# Variants of a minibinder against a bacterial kinase

The starting design was an 89-residue helical minibinder, modelled with its first and fourth helices lying against strands and loops of a bacterial kinase (the target sequence may be a single domain of it). All structures and effects on binding described here came from computation rather than experiment.

Target sequence: MTQDEIKRICEKRFLELGANKIELQPSGKCWTLNGDFFKVTTLQSWWILEWTDNRSYASNDCFEDVDPMPYDISKTDILEQTNLLLLK

Starting design: MTPEEREESKRIGAAFLKAYLKHQRRAKREGKSPDEVGYTPEEMEIVRKQKAAHEIEKNDPEFFAQHGPWSEYVDQAFEQQARYLRRNQ

Modelled complex:
Amino acid sequence: MTQDEIKRICEKRFLELGANKIELQPSGKCWTLNGDFFKVTTLQSWWILEWTDNRSYASNDCFEDVDPMPYDISKTDILEQTNLLLLK
Amino acid sequence: MTPEEREESKRIGAAFLKAYLKHQRRAKREGKSPDEVGYTPEEMEIVRKQKAAHEIEKNDPEFFAQHGPWSEYVDQAFEQQARYLRRNQ
């Protein structure tokens, strides 16, 4: 999968689950749902789901849970990982 | 390397990446250097497994054919990790 496909699938799922995009300083944009903070980051060789329930950690881009994943991944597995992140 | 050994090496690499990034982020949250924050026993085991996998990969012609010289592969991997870790610093 490409970087854009990963982001599109994850963020569509975030919206479906009722998450909202928010801007934090200095870290920038992330997503929030039920008091949790999370985001998807795409890099050249891997992509990452990140999570914390601490606003200060989210604001300083030091998310507690980081899950790097390969681009050789199915849409089903992406959704499963996204659900695990958001629905605990 | 056998196909089974190659798949296990990928799993070890993924586990190491996760452990390394979590360690670096834990140090950042605590306002300490990574050296001041200890690795858990589980993290240390992953580091040992990755070192063993790397010794095998260094000498594997199929690894060279797929990824190029070992030193360049490792340097590229660490540069991506460094970029990720410093994107808000």
């Amino acid at each position: 999968m490409t970087q854009d496909e990963i982001k599109r699938i994850c963020e569509k799922r975030f919206l479906e689950l009722g998450a909202n995009k928010i801007e934090l300083q200095p870290s920038g944009k992330c997503w929030t749902l039920n008091g949790d903070f999370f985001k998807v980051t795409t890099l050249q060789s891997w992509w990452i789901l990140e999570w914390t329930d601490n606003r200060s950690y989210a604001s300083n881009d030091c998310f507690e849970d980081v899950d790097p994943m390969p681009y050789d991944i199915s849409k089903t597995d992406i959704l499963e990982q996204t659900n695990l992140l958001l629905l605990k | 390397m056998t196909p089974e050994e190659r798949e296990e090496s990928k799993r070890i690499g993924a586990a190491f990446l996760k452990a390394y990034l979590k360690h670096q982020r834990r140090a950042k949250r605590e306002g300490k250097s990574p050296d001041e924050v200890g690795y858990t026993p589980e993290e240390m085991e992953i580091v040992r497994k990755q070192k063993a996998a790397h010794e095998i990969e260094k000498n594997d012609p199929e690894f060279f054919a797929q990824h190029g010289p070992w030193s360049e592969y490792v340097d590229q991997a660490f540069e991506q990790q460094a970029r990720y870790l410093r994107r808000n610093q």

On binder helix 1, Leu17 rested against target Trp46 and Pro68, and Leu21 against target Val66. The binder's Lys18 and Arg25 formed salt bridges with target Asp67 and Glu50, respectively, while its Lys28 and Arg29 lay against target Cys62. From helix 4, Tyr84 covered target Thr41, Leu43 and Ile48, and binder Arg87 and Asn88 reached target Asp61.

Each trial changed the reference, meaning the best design so far, and was compared with it.

## Leucine 21 to lysine, glutamine 80 to glutamate, glutamine 81 to lysine

Binder Leu21 touched target Val66, Gln80 touched target Gln44, and Gln81 had no regular partner. Computed binding went down, and the variant could not be placed reliably on the target. A charge beside the nonpolar valine may have been unfavorable, although the changes were not separated.

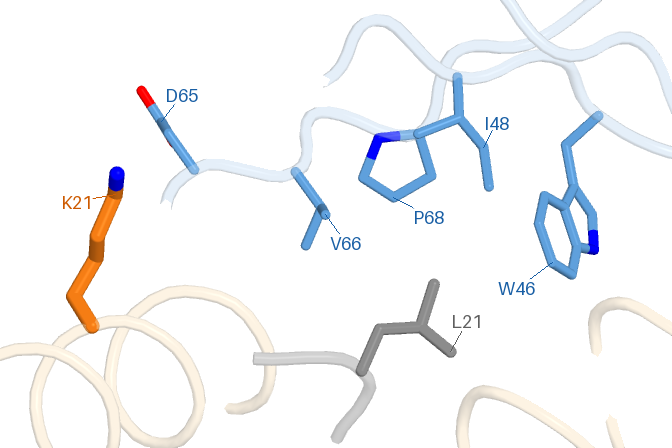
Leucine 21 to lysine, with the old side chain gray, the new one orange, and target residues including Trp46, Val66 and Pro68 blue. In every panel, a dashed line is a polar contact in that particular model; a bond that most other predictions lack is treated as absent in the text.

## Glutamine 81 to valine

Gln81, on binder helix 4, made no lasting contact with the target. With valine there, predicted affinity was essentially unchanged, and the change was not kept. The valine only grazed target Leu43, and contacts gained along helix 1 may have offset others lost along helix 4.

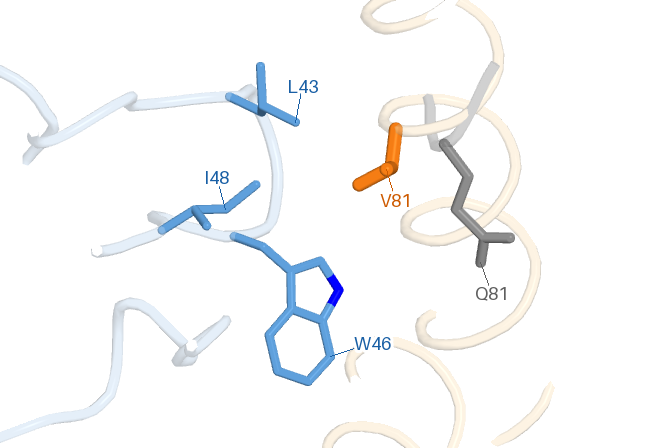
Glutamine 81 to valine, with target Leu43, Trp46 and Ile48.

## Leucine 21 to arginine

This trial changed only the binder leucine resting on target Val66. The variant was predicted to bind worse and had no dependable binding position. Together with the earlier lysine variant, this suggested that the spot suited a hydrophobic side chain better than a positive one, despite the acidic target residues nearby.

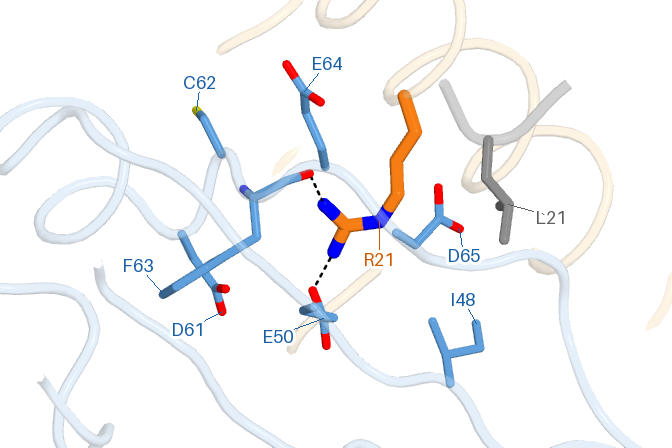
Leucine 21 to arginine, with target Ile48, Glu50 and Asp61 through Asp65.

## Arginine 25 to glutamate, glutamine 80 to valine, glutamine 81 to glutamate

Binder Arg25 paired with target Glu50 and leaned on Cys62. On helix 4, Gln80 met target Gln44, while Gln81 lacked a steady partner. Predicted affinity decreased, and the arrangement of the complex became uncertain. Repulsion between the new Glu25 and target Glu50 was a plausible cause, though it was not tested alone.

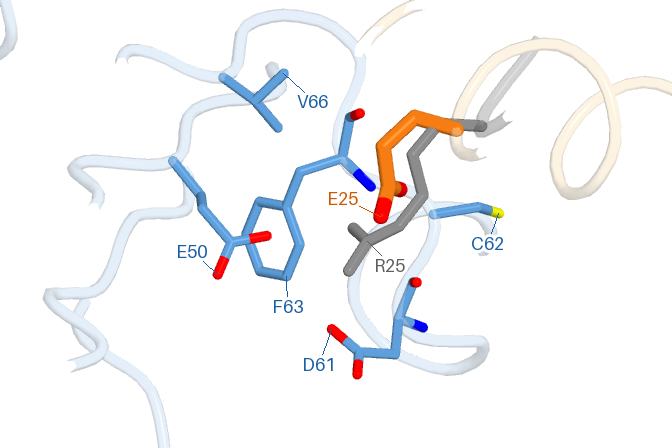
Arginine 25 to glutamate, with target Glu50, Asp61 and Cys62.

## Lysine 22 to tyrosine

Lys22, on binder helix 1, only brushed target Glu64, Asp65 and Val66. Tyrosine brought computed binding down and left no trustworthy placement. Such light contacts did not explain the loss, but the lysine's charge may have attracted this acidic stretch from a distance.

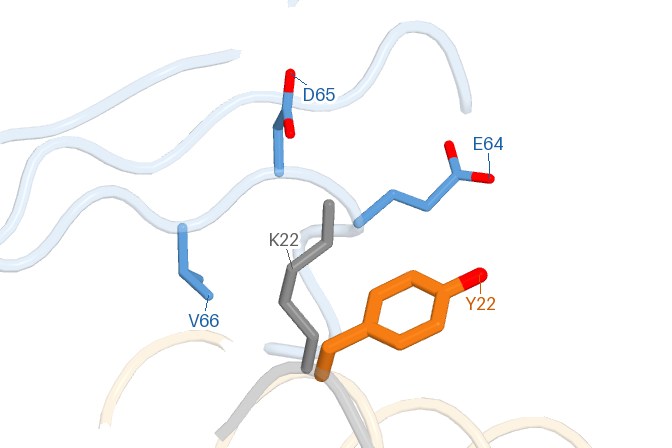
Lysine 22 to tyrosine, with target Glu64, Asp65 and Val66.

## Tyrosine 20 to glutamate

Tyr20 sat on binder helix 1 without consistently touching the target. The glutamate variant was predicted to bind worse, and its position was unresolved. No lost contact accounted for this. The ring may have supported the binder's own fold, or extra negative charge may have been unwelcome near an acidic surface.

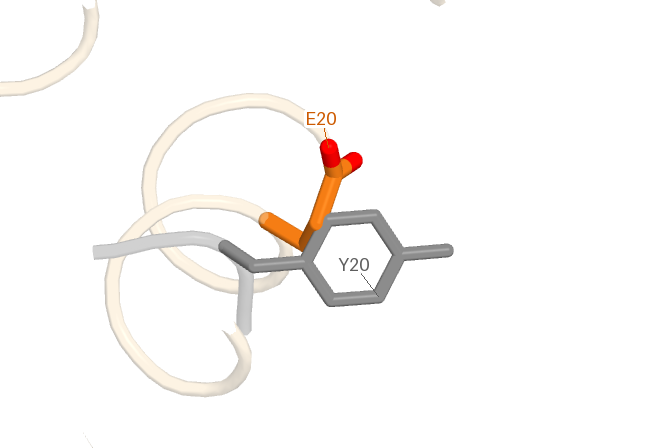
Tyrosine 20 to glutamate, with no target residue near enough to draw.

## Leucine 21 to glycine, lysine 22 to leucine, arginine 87 to valine

Binder Leu21 contacted target Val66, and Lys22 skimmed the same stretch. Binder Arg87 formed salt bridges with target Glu50 and Asp61, though close to the target's positive Lys39. Computed binding went down, with no convincing model of the complex. Lost packing, lost positive charge and a helix loosened by glycine could each have contributed.

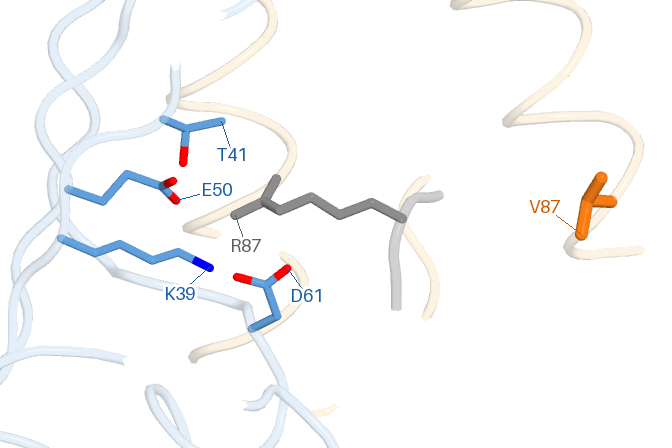
Arginine 87 to valine, with target Lys39, Thr41, Glu50 and Asp61.

## Lysine 28 to leucine

Lys28, on binder helix 1, hydrogen-bonded to the backbone of target Asn60 and lay against Cys62. Predicted affinity decreased, so the starting design remained the reference. The variant's placement was unreliable, but a leucine side chain cannot donate that hydrogen bond, which probably mattered.

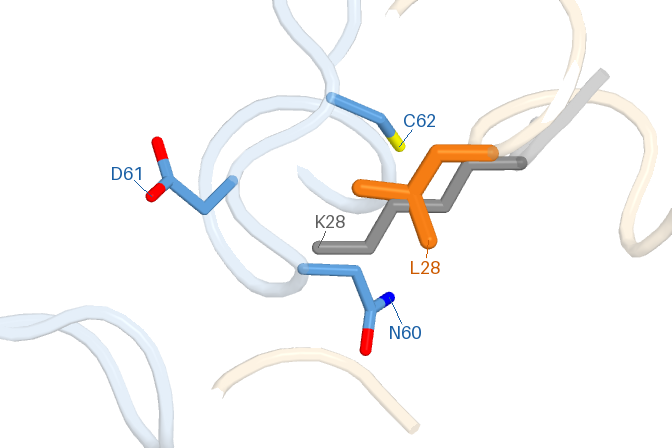
Lysine 28 to leucine, with target Asn60, Asp61 and Cys62.

## Phenylalanine 64 to methionine

Phe64, on binder helix 3, had no persistent contact with the target. Computed binding went up sharply with methionine, and this variant became the reference.

Met64 had no steady target contact either, but the binder shifted. The backbone of its His67 now hydrogen-bonded to target Trp46, and its Trp70 settled against the same residue, while its Tyr84 left target Thr41, Leu43 and Ile48. The benefit therefore seemed indirect: a flexible side chain may have let the helices repack around the target's tryptophan.

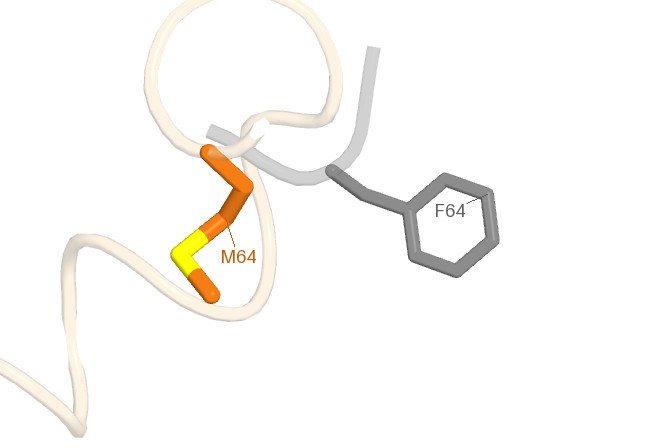
Phenylalanine 64 to methionine, with no target residue within drawing range.

## Histidine 67 to glutamine

Binder His67, on helix 3, made a backbone hydrogen bond to target Trp46. The variant was predicted to bind worse than the Met64 reference. Gln67 kept only a faint contact with the tryptophan, suggesting that the histidine side chain had helped to position the backbone.

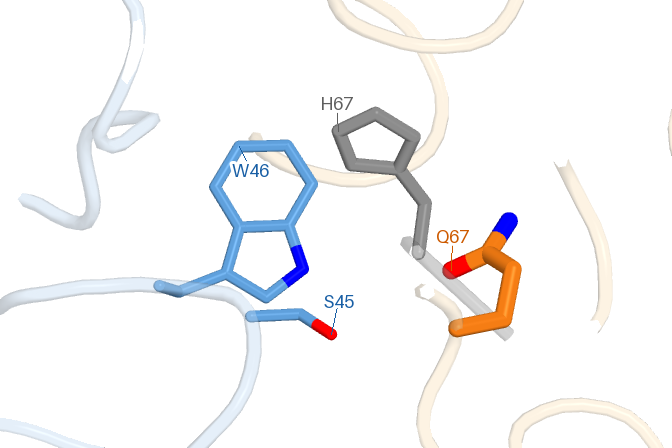
Histidine 67 to glutamine, with target Ser45 and Trp46.

## Lysine 10 to phenylalanine, arginine 25 to tryptophan, glutamine 66 to asparagine

Binder Lys10 paired with target Asp72, and Gln66 lightly touched target Ser45. Binder Arg25 engaged target Glu50, Cys62 and the backbone of Phe63. Predicted affinity decreased steeply, and no reliable complex emerged. A bulky, neutral ring in place of the Arg25 salt bridge was a likely cause, though the other changes could have shared the blame.

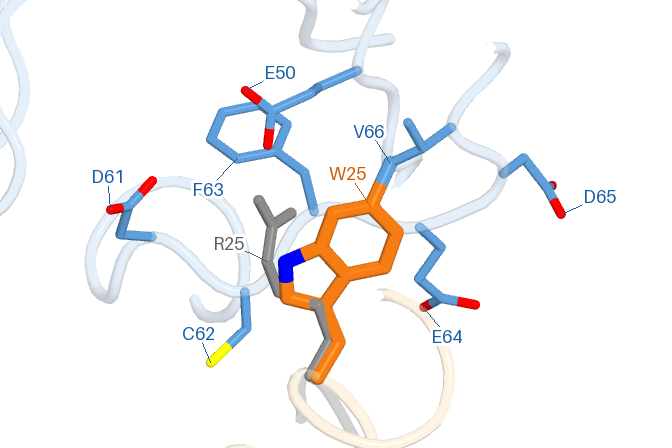
Arginine 25 to tryptophan, with target Glu50 and Asp61 through Val66.

## Arginine 25 to lysine

Binder Arg25 formed a salt bridge with target Glu50, touched Cys62 and hydrogen-bonded to the Phe63 backbone. The lysine variant was predicted to bind better and became the reference. Lys25 bridged to both Glu50 and Asp61 of the target, bonded to the Asp61 backbone, and lay along Cys62 and Val66. Its compact charged tip seemed to fit between the acids better than arginine's broad one.

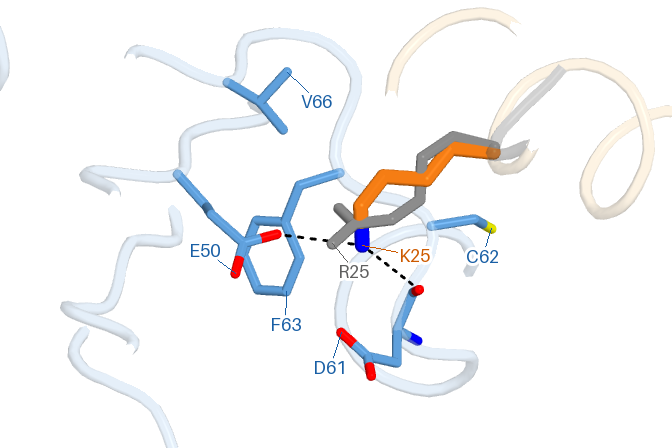
Arginine 25 to lysine, with target Glu50, Asp61, Cys62, Phe63 and Val66.

## Lysine 10 to isoleucine, glutamine 66 to glutamate, leucine 85 to glutamate

Binder Lys10 paired with target Asp72, Gln66 by now made a backbone hydrogen bond to target Ser45, and Leu85 had no regular target partner. Predicted affinity increased, and all three changes were carried forward.

Ile10 nestled against target Trp46 and Pro70. On the binder, Glu66 kept the backbone bond, Glu85 gained no steady contact, and His67 lost its bond to target Trp46. The new hydrophobic packing was the most visible explanation, but this trial could not apportion the gain.

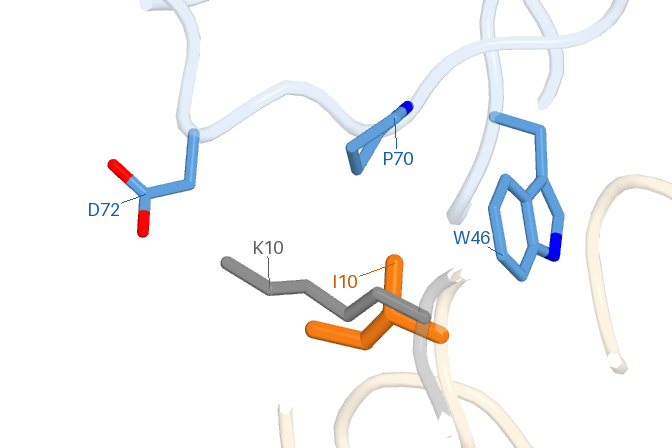
Lysine 10 to isoleucine, with target Trp46, Pro70 and Asp72.

## Arginine 29 to tyrosine

Arg29, on binder helix 1, lay against target Tyr57, Cys62 and Glu64 and hydrogen-bonded to the backbone of Cys62 and Phe63. Computed binding went down by a large margin, and the binder's placement became doubtful. Tyrosine presumably could not reproduce the hydrogen bonds that arginine offered this loop, or its positive charge.

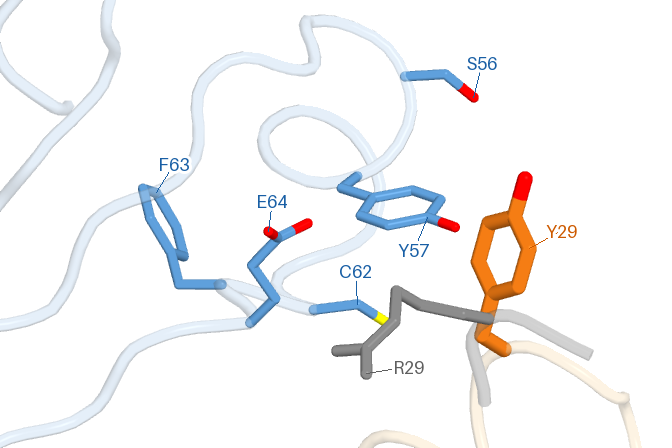
Arginine 29 to tyrosine, with target Tyr57, Cys62, Phe63 and Glu64.

## Isoleucine 10 to glutamine

Binder Ile10, on helix 1, covered target Trp46 and Pro70. With glutamine, the design was predicted to bind worse. Gln10 lost the proline and scarcely reached the tryptophan, which supported the idea that nonpolar packing at this position was useful.

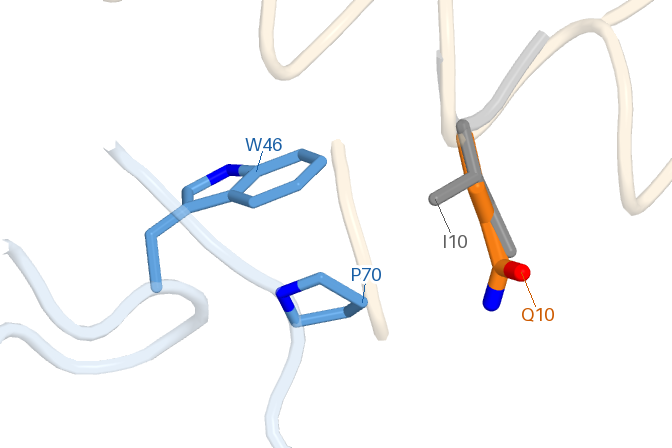
Isoleucine 10 to glutamine, with target Trp46 and Pro70.

## Glycine 13 to isoleucine

Gly13, a helical turn from binder Ile10, made only marginal contact with target Trp46. Predicted affinity decreased. Ile13 did press against the tryptophan, but binder Ile10 lost its contact with target Pro70, so the added bulk may have pushed its neighbor out of place.

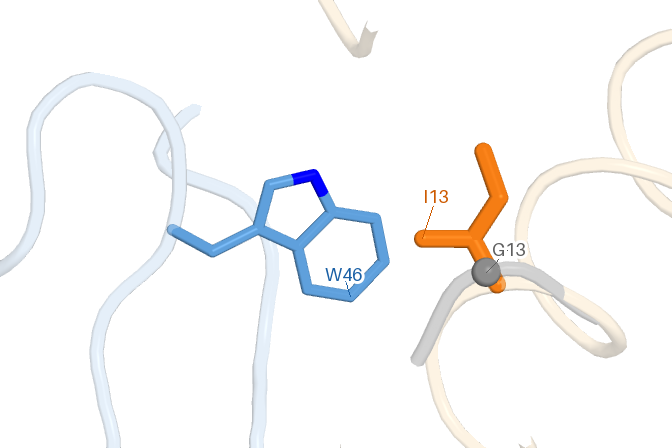
Glycine 13 to isoleucine, with target Trp46.

## Lysine 18 to threonine, lysine 28 to tyrosine, tryptophan 70 to serine

Binder Lys18 paired with target Asp67 and touched Pro68. The binder's Lys28 held the target's Asn60 backbone and Cys62, and its Trp70 rested on target Trp46. Computed binding went down greatly, leaving no well-defined complex. A salt bridge, a hydrogen bond and aromatic packing were probably disrupted together, and their separate costs remained unknown.

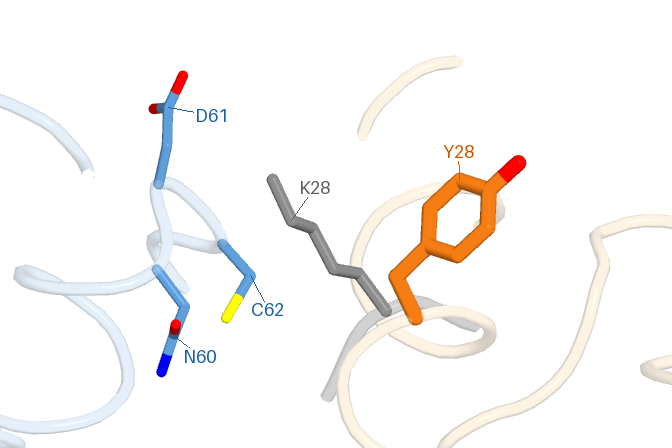
Lysine 28 to tyrosine, with target Asn60, Asp61 and Cys62.

## The final design and what the predictions favored

The best design carried lysine 10 to isoleucine, arginine 25 to lysine, phenylalanine 64 to methionine, glutamine 66 to glutamate and leucine 85 to glutamate. It was predicted to bind far better than the starting design, and its interface was modelled with confidence.

Final design: MTPEEREESIRIGAAFLKAYLKHQKRAKREGKSPDEVGYTPEEMEIVRKQKAAHEIEKNDPEFMAEHGPWSEYVDQAFEQQARYERRNQ

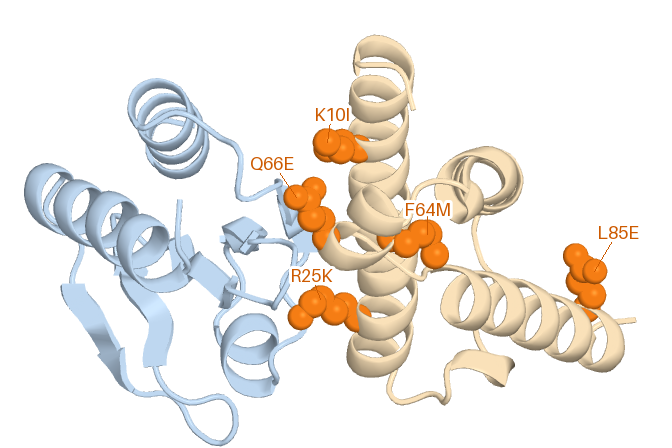
The whole final complex, with the target pale blue, the binder pale orange, and side chains that differ from the start as orange spheres.

The predictions favored an interface carried mainly by helix 1, with a nonpolar end and a positive end. At the nonpolar end, binder Ile10, Ala14 and Leu17, joined by Trp70 from helix 4, covered the target patch of Trp46, Pro68 and Pro70, while binder Glu66 made a backbone bond to target Ser45. Methionine was preferred to phenylalanine at binder position 64, apparently for its effect on how the binder sat, and histidine to glutamine at 67.

At the positive end, the predictions favored long, basic side chains: Lys18 for target Asp67, Lys25 for target Glu50 and Asp61, and Lys28 and Arg29 for the target backbone between Asn60 and Phe63.

The computed results argued against replacing these basic residues with acidic, aromatic or aliphatic ones, with the clearest evidence at binder positions 28 and 29. They also disfavored glutamine at 10 and bulk at 13 and, in the starting design, glutamate at 20, a positive charge at 21 and tyrosine at 22.